Nanobody substitutions against an antibiotic biosynthesis monooxygenase

Target, an actinomycete antibiotic biosynthesis monooxygenase: MFTVLVTLDVLPERLDEFLSGIQQNARACLRHEAGCLRFDVHRSAEDPHRFHLYEIYRDRAAFEIEHRSAPHYAAWRDVAARCVRPGAHVNAFAIPAFPEDLPEIPRPSRLRRRQVVAPCTDRARTSRHTPPTGWRSCQSRSW

Starting nanobody: EVQLVESGGGLVQAGGSLRLSCVASGIISSMNFMAWYRQPPGNERDWVATIRGDITGYADSVKGRFTVSRDNAKNTLYLQMNSLEPEDTATYYCWDTERKIWGQGTLVTVSS

Predicted complex (target, then binder):
Amino acid sequence: MFTVLVTLDVLPERLDEFLSGIQQNARACLRHEAGCLRFDVHRSAEDPHRFHLYEIYRDRAAFEIEHRSAPHYAAWRDVAARCVRPGAHVNAFAIPAFPEDLPEIPRPSRLRRRQVVAPCTDRARTSRHTPPTGWRSCQSRSW
Amino acid sequence: EVQLVESGGGLVQAGGSLRLSCVASGIISSMNFMAWYRQPPGNERDWVATIRGDITGYADSVKGRFTVSRDNAKNTLYLQMNSLEPEDTATYYCWDTERKIWGQGTLVTVSS
Repeated sequence: MFTVLVTLDVLPERLDEFLSGIQQNARACLRHEAGCLRFDVHRSAEDPHRFHLYEIYRDRAAFEIEHRSAPHYAAWRDVAARCVRPGAHVNAFAIPAFPEDLPEIPRPSRLRRRQVVAPCTDRARTSRHTPPTGWRSCQSRSW
Repeated sequence: EVQLVESGGGLVQAGGSLRLSCVASGIISSMNFMAWYRQPPGNERDWVATIRGDITGYADSVKGRFTVSRDNAKNTLYLQMNSLEPEDTATYYCWDTERKIWGQGTLVTVSS
């Protein structure tokens, strides 16, 4: 597994646009990227305009190649360019130090998830990466 | 300005091969960051392969069977598809990540 830890400082006047964009990106990553296992969006408890993203990919190629070539990532880059302070996007890359202690991540069944479930969004509930509820609570829980 | 046109799709027997092309038209300097997606009948678009500079990446379902490449002199992206299976039946699209444009798609049908 390959971990990406992101810190973002958001322009206060762009906060609502940022929140909409990151929520859409996080949901699209979990729905459309086979290699995205986790995408948590956390709002700093001490600075309401600072955000931390906790992303887990199957491997480095799932991040560098699949994720970064996705259309939803391209849309997200535009939002980030408008909403994040220049120079305030920091990535740290890591691997699990204790992979045996991580919570179980559901094994995706791409054929079953796509063929069995008629509604296009129903599989989000089975990923165990479901976003939290409520706007402000949801943002602090969902990534 | 820039348009992407896929070609090379068609009907092929299982175990066969096809080579898809995606030609960029208009004023273009390079195809540095390009991807192939496919949409099986009744499903969403799935990632197939990406080329970014000299680095390539593939979905697990096509790894070892498909090869993405490009020829910048011809403004063309390629997908060589070998050992085709009925599950590879889809409309194939090229995606320009930098310009954020899709091609119109080319249909590939793999019969058993």

The site centers on the target's Glu64 to Asp78, a largely helical stretch, with Arg31, His32 and Arg114 also involved. Numbering is sequential along each chain. All structures and binding effects here are computed predictions, not measurements.

Each variant is built from and compared with the incumbent, the best design so far. Substituted residues are the nanobody's, and the partners they touch are the target's.

1. Is binding predicted to improve with Thr50→Ser and Gly57→Met? In CDR2, Thr50 packs against Ile65 and hydrogen-bonds to Ser69, while Gly57 grazes Ile65. Result: No, it is far worse. No reliable pose emerges. Methionine may not fit where glycine sits, though the two effects cannot be separated.

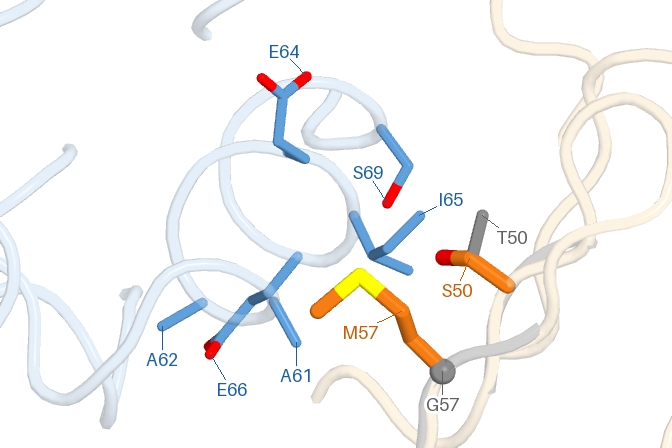
Thr50→Ser and Gly57→Met on the earlier pose near Ile65 and Ser69, with old side chains gray, new ones orange and target residues blue. Only one of the repeated predictions is pictured each time, with dashes for its possible hydrogen bonds; the text follows the consensus of the predictions, so the two can differ.

2. Is the Phe33→Glu, Trp95→Ala variant predicted to bind better, worse or the same? Phe33 in CDR1 rests against Arg68 and Ser69. Trp95 in CDR3 hydrogen-bonds to the Ser69 backbone and packs against Pro71. Result: Far worse. The model cannot place the nanobody confidently. Removing two aromatic rings probably costs substantial packing, and alanine cannot supply tryptophan's hydrogen bond.

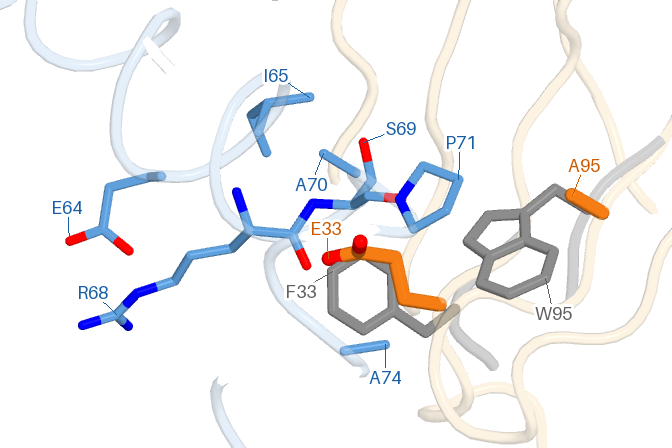
Phe33→Glu and Trp95→Ala on the earlier pose, beside Arg68, Ser69 and Pro71.

3. Evaluate Ala35→Tyr with Thr56→Val: better binder, worse binder or equivalent? Ala35 in CDR1 just reaches Ser69, and Thr56 in CDR2 brushes Ile65. Result: A far worse predicted binder. With no dependable pose, one can only suspect that tyrosine overcrowds alanine's small space.

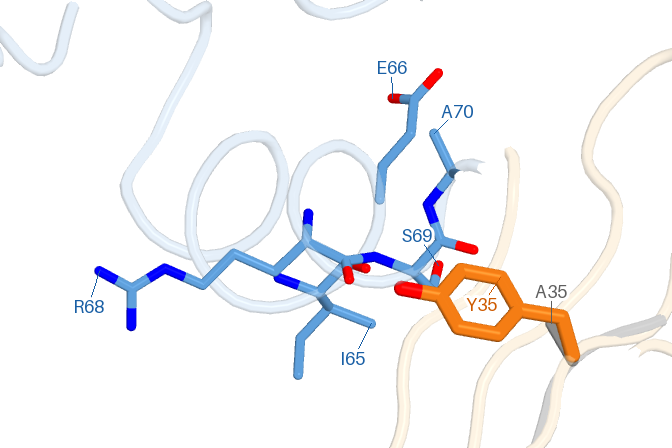
Ala35→Tyr on the earlier pose, near Ile65, Arg68 and Ser69.

4. Does modeled binding improve with Thr50→Ser and Thr56→Ser? Thr50 contacts Ile65 and Ser69, and Thr56 lightly touches Ile65. Result: Yes, it is better, and this becomes the incumbent. The pose shifts. Ser50 keeps the Ser69 hydrogen bond, Ser56 still grazes Ile65, and the nanobody's Ser50 and Trp47 no longer pack against Ile65. Shedding two methyl groups may let the nanobody settle more comfortably. Since serine is tolerated at 50, Met57 is the likelier problem in variant 1.

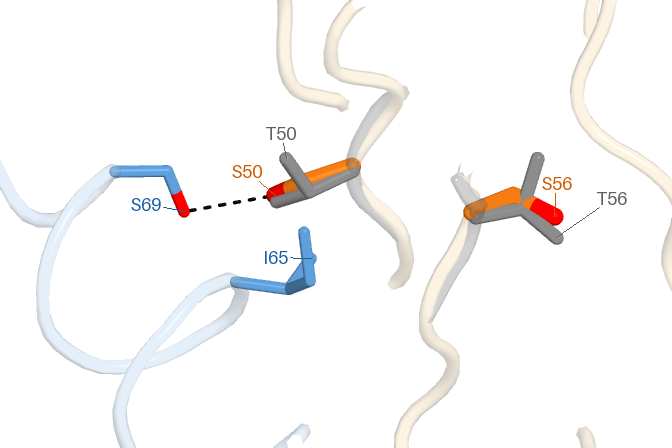
Thr50→Ser and Thr56→Ser near Ile65 and Ser69, with the old binder laid onto the new pose.

5. Are Ile55→Leu and Thr97→Ile expected to make binding better, worse or the same? Ile55 in CDR2 packs against Ile65, and Thr97 in CDR3 against Ser69. Result: Better, and both substitutions carry forward. In a shifted pose, Ile97 still meets Ser69, while Leu55 only skims Ile65. These contacts do not explain the gain.

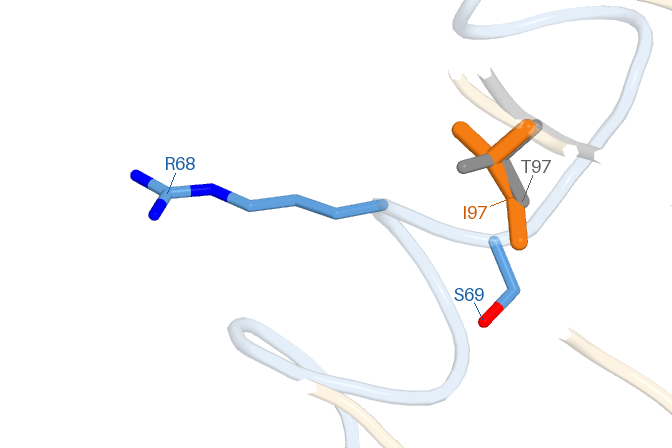
Thr97→Ile beside Arg68 and Ser69.

6. Evaluate Ser50→Asp with Ile97→Leu: better, worse or equivalent? Ser50 hydrogen-bonds to Ser69, and Ile97 leans on the same residue. Result: A far worse binder is predicted, with no trustworthy pose. Burying a charge near the target's Glu64 and Glu66 could be costly, although leucine's different branching may also matter.

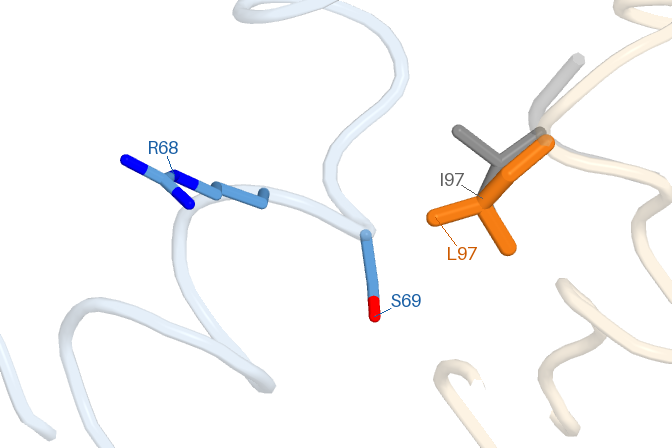
Ile97→Leu on the earlier pose, beside Arg68 and Ser69.

7. Is binding predicted to improve with Arg52→Ser and Ile97→Phe? Arg52 in CDR2 hydrogen-bonds to the Glu64 backbone and packs against Ile65, though it lies near the like-charged Arg68. Ile97 contacts Ser69. Result: No, it is worse. As the pose moves, Phe97 reaches Ser69, Tyr73 and Ala74, and the nanobody's Glu44 meets Trp143. Ser52 makes no steady contact, so the added packing may fail to repay the loss of arginine.

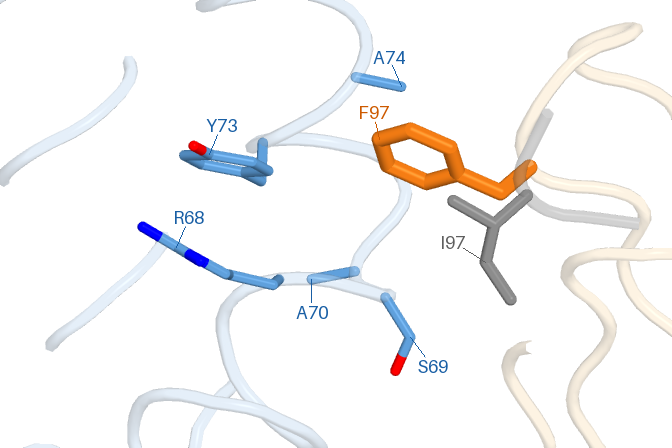
Ile97→Phe with Ser69, Tyr73 and Ala74.

8. Does the Ser50→Tyr, Lys100→Trp variant model as better, worse or the same? Ser50 bonds to Ser69, while Lys100 in CDR3 packs against Ala74 and forms a salt bridge with Asp78. Result: Far worse. No convincing complex is found. Tyrosine may be too large for position 50, and tryptophan cannot pair with Asp78's charge.

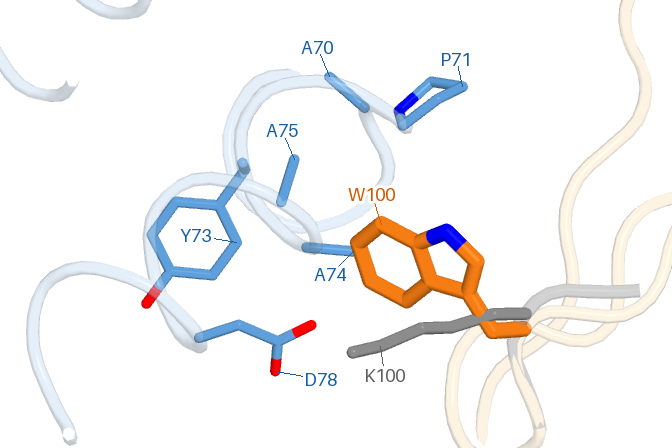
Lys100→Trp on the earlier pose, near Ala74 and Asp78.

9. Evaluate Phe33→Thr with Leu55→Phe: better, worse or equivalent? Phe33 lies against Arg68 and Ser69, and Leu55 grazes Ile65. Result: A worse predicted binder. Thr33 hardly reaches Ser69, and Phe55 finds no steady partner. The pose shifts, bringing the nanobody's Trp47 onto Ile65 and Ile97 onto Ala74. Its Arg52 moves away from Arg68 but loses the Glu64 backbone bond, which may contribute to the decline.

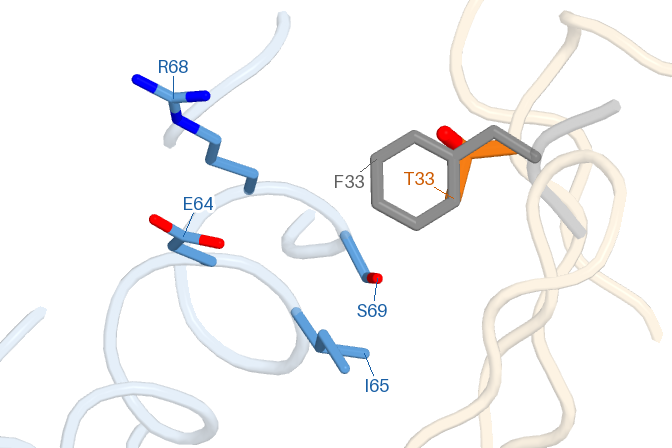
Phe33→Thr near Arg68 and Ser69.

10. Does modeled binding improve with Phe33→Tyr and Ile97→Thr? Phe33 packs against Arg68 and Ser69, and Ile97 against Ser69. Result: Yes, it is better, making this the incumbent. The restored Thr97 still meets Ser69, but Tyr33 has no steady target contact. In the shifted pose, the nanobody's Arg52 packs against Arg68 and hydrogen-bonds to its backbone, no longer showing the unfavorable charge contact. The benefit may therefore be indirect.

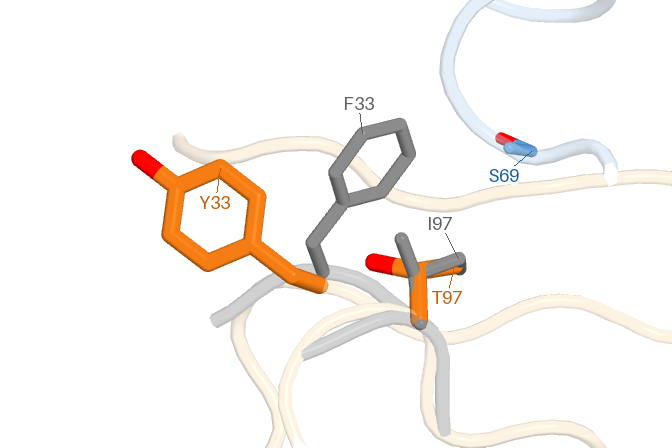
Phe33→Tyr and Ile97→Thr near Ser69, with the old binder laid onto the new pose.

11. Are Arg52→Lys and Leu55→Gly predicted to make binding better, worse or the same? Arg52 bonds to the backbones of Glu64 and Arg68 and packs against Ile65 and Arg68. Leu55 now packs against Ile65. Result: Far worse, with no reliable pose. Lysine keeps the charge but probably cannot reproduce arginine's spread of hydrogen bonds, and glycine removes a hydrophobic side chain.

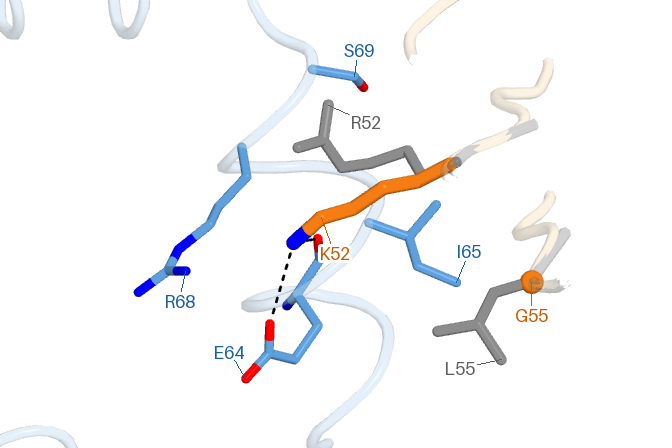
Arg52→Lys and Leu55→Gly with Glu64, Ile65 and Arg68.

12. Evaluate Leu55→Lys with Lys100→Arg: better, worse or equivalent? Leu55 rests on Ile65, while Lys100 contacts Ala74 and pairs with Asp78. Result: About equivalent in predicted binding, so the incumbent stays. Lys55 forms a salt bridge with Glu64. Arg100 keeps lysine's contacts and adds a hydrogen bond to the Ala74 backbone. However, the pose shifts and the nanobody's Tyr37 leaves Pro71, so polar gains may be offset by lost packing.

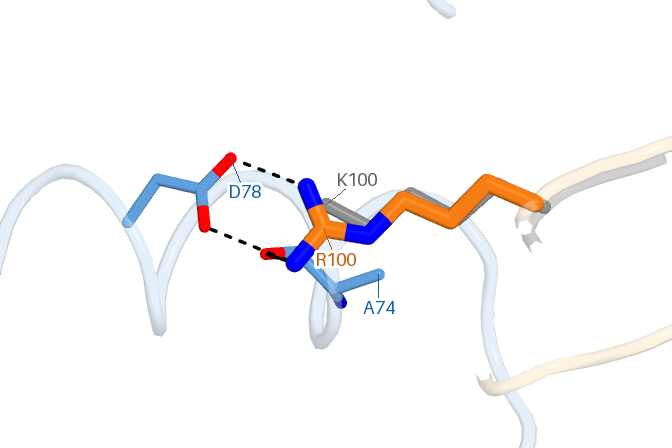
Lys100→Arg with Ala74 and Asp78.

13. Is binding expected to improve with Ser50→Tyr and Trp95→Ile? Ser50 hydrogen-bonds to Ser69, and Trp95 bonds to its backbone while covering Pro71. Result: No, it is far worse. The nanobody cannot be placed confidently. Tyrosine may again crowd position 50, and isoleucine lacks tryptophan's broad ring and hydrogen-bond donor. Either could suffice.

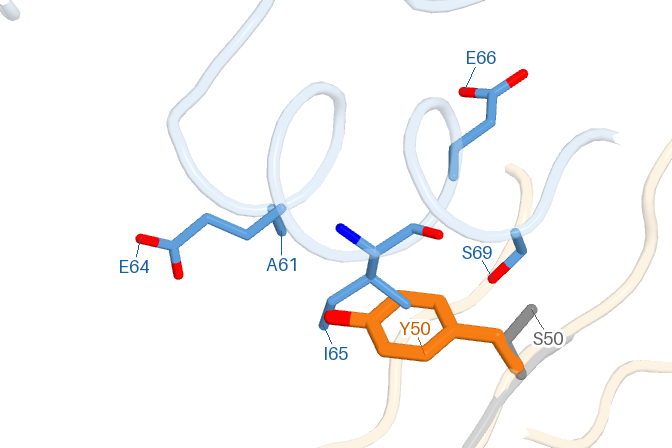
Ser50→Tyr on the earlier pose, near Ile65, Glu66 and Ser69.

14. Is the Ser50→Thr, Lys100→Gln variant predicted to bind better, worse or the same? Ser50 bonds to Ser69, and Lys100 engages Ala74 and Asp78. Result: Far worse. Thr50 keeps the hydrogen bond and packs against Ile65 and Ser69. Gln100 touches Ala74, but the salt bridge is gone. In the shifted pose, the nanobody's Arg52 loses its Ile65 packing and Arg68 backbone bond, and again faces Arg68's charge. Both disturbances plausibly contribute.

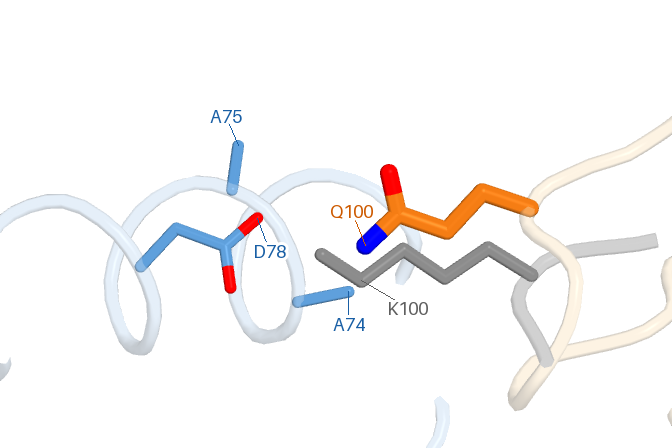
Lys100→Gln near Ala74 and Asp78.

15. Evaluate Ala35→Ser with Arg52→Ala: better, worse or equivalent? Ala35 brushes Ser69, while Arg52 engages Glu64, Ile65 and Arg68. Result: A far worse predicted binder. Ser35 still only brushes Ser69, and Ala52 has no steady contact. The shifted nanobody gains a hydrogen bond from Thr97 to the Ser69 backbone, probably too little to replace arginine's network.

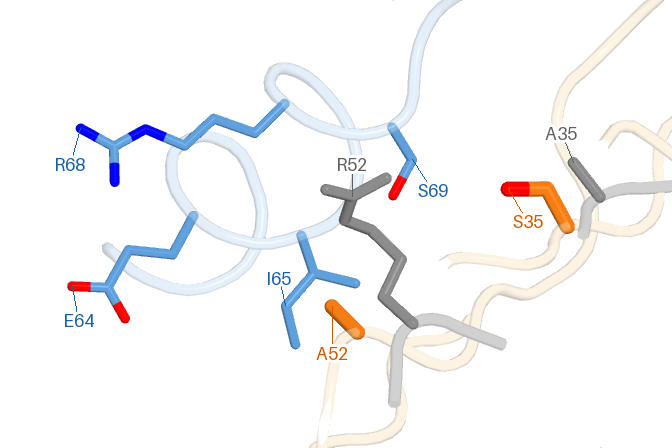
Ala35→Ser and Arg52→Ala near Glu64, Ile65, Arg68 and Ser69.

The best design is variant 10, carrying Phe33→Tyr, Thr50→Ser, Ile55→Leu and Thr56→Ser. It has a confidently modeled interface and is predicted to bind far better than the start.

Final nanobody: EVQLVESGGGLVQAGGSLRLSCVASGIISSMNYMAWYRQPPGNERDWVASIRGDLSGYADSVKGRFTVSRDNAKNTLYLQMNSLEPEDTATYYCWDTERKIWGQGTLVTVSS

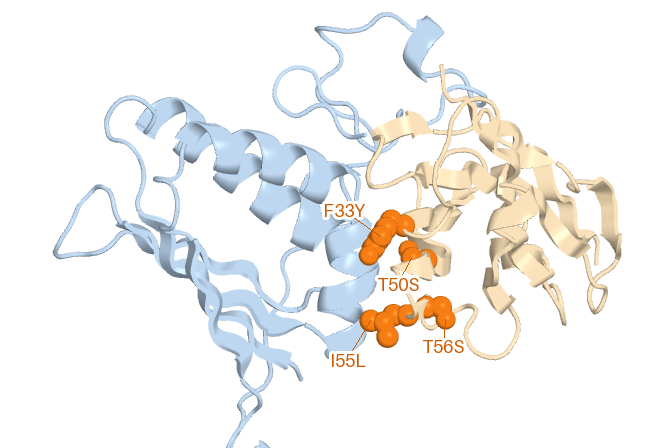
The final complex, with the target pale blue, the binder pale orange and side chains that differ from the start as orange spheres.

What does this target want from a binder? Substitutions come in pairs, so individual preferences remain inferences. The predictions favor arginine at nanobody position 52, bonding to the target's Glu64 and Arg68 backbones, and a small hydroxyl side chain at 50, preferably serine, facing Ser69. They favor tryptophan at 95 for Ser69 and Pro71, and lysine or arginine at 100 for Asp78. Leucine suits 55 beside Ile65, threonine suits 97, and an aromatic residue suits 33 even without steady contact.

The unvaried nanobody framework completes the modeled interface. Its Tyr37 and Trp102 pack against the target's Pro71, Trp47 against Ile65 and Glu66, and Glu44 and Asp60 pair with Arg31 and Arg58, respectively. The predictions argue against bulk at 35, 50 or 57, negative charge at 50, replacing Arg52 or Trp95, and removing the positive charge at 100.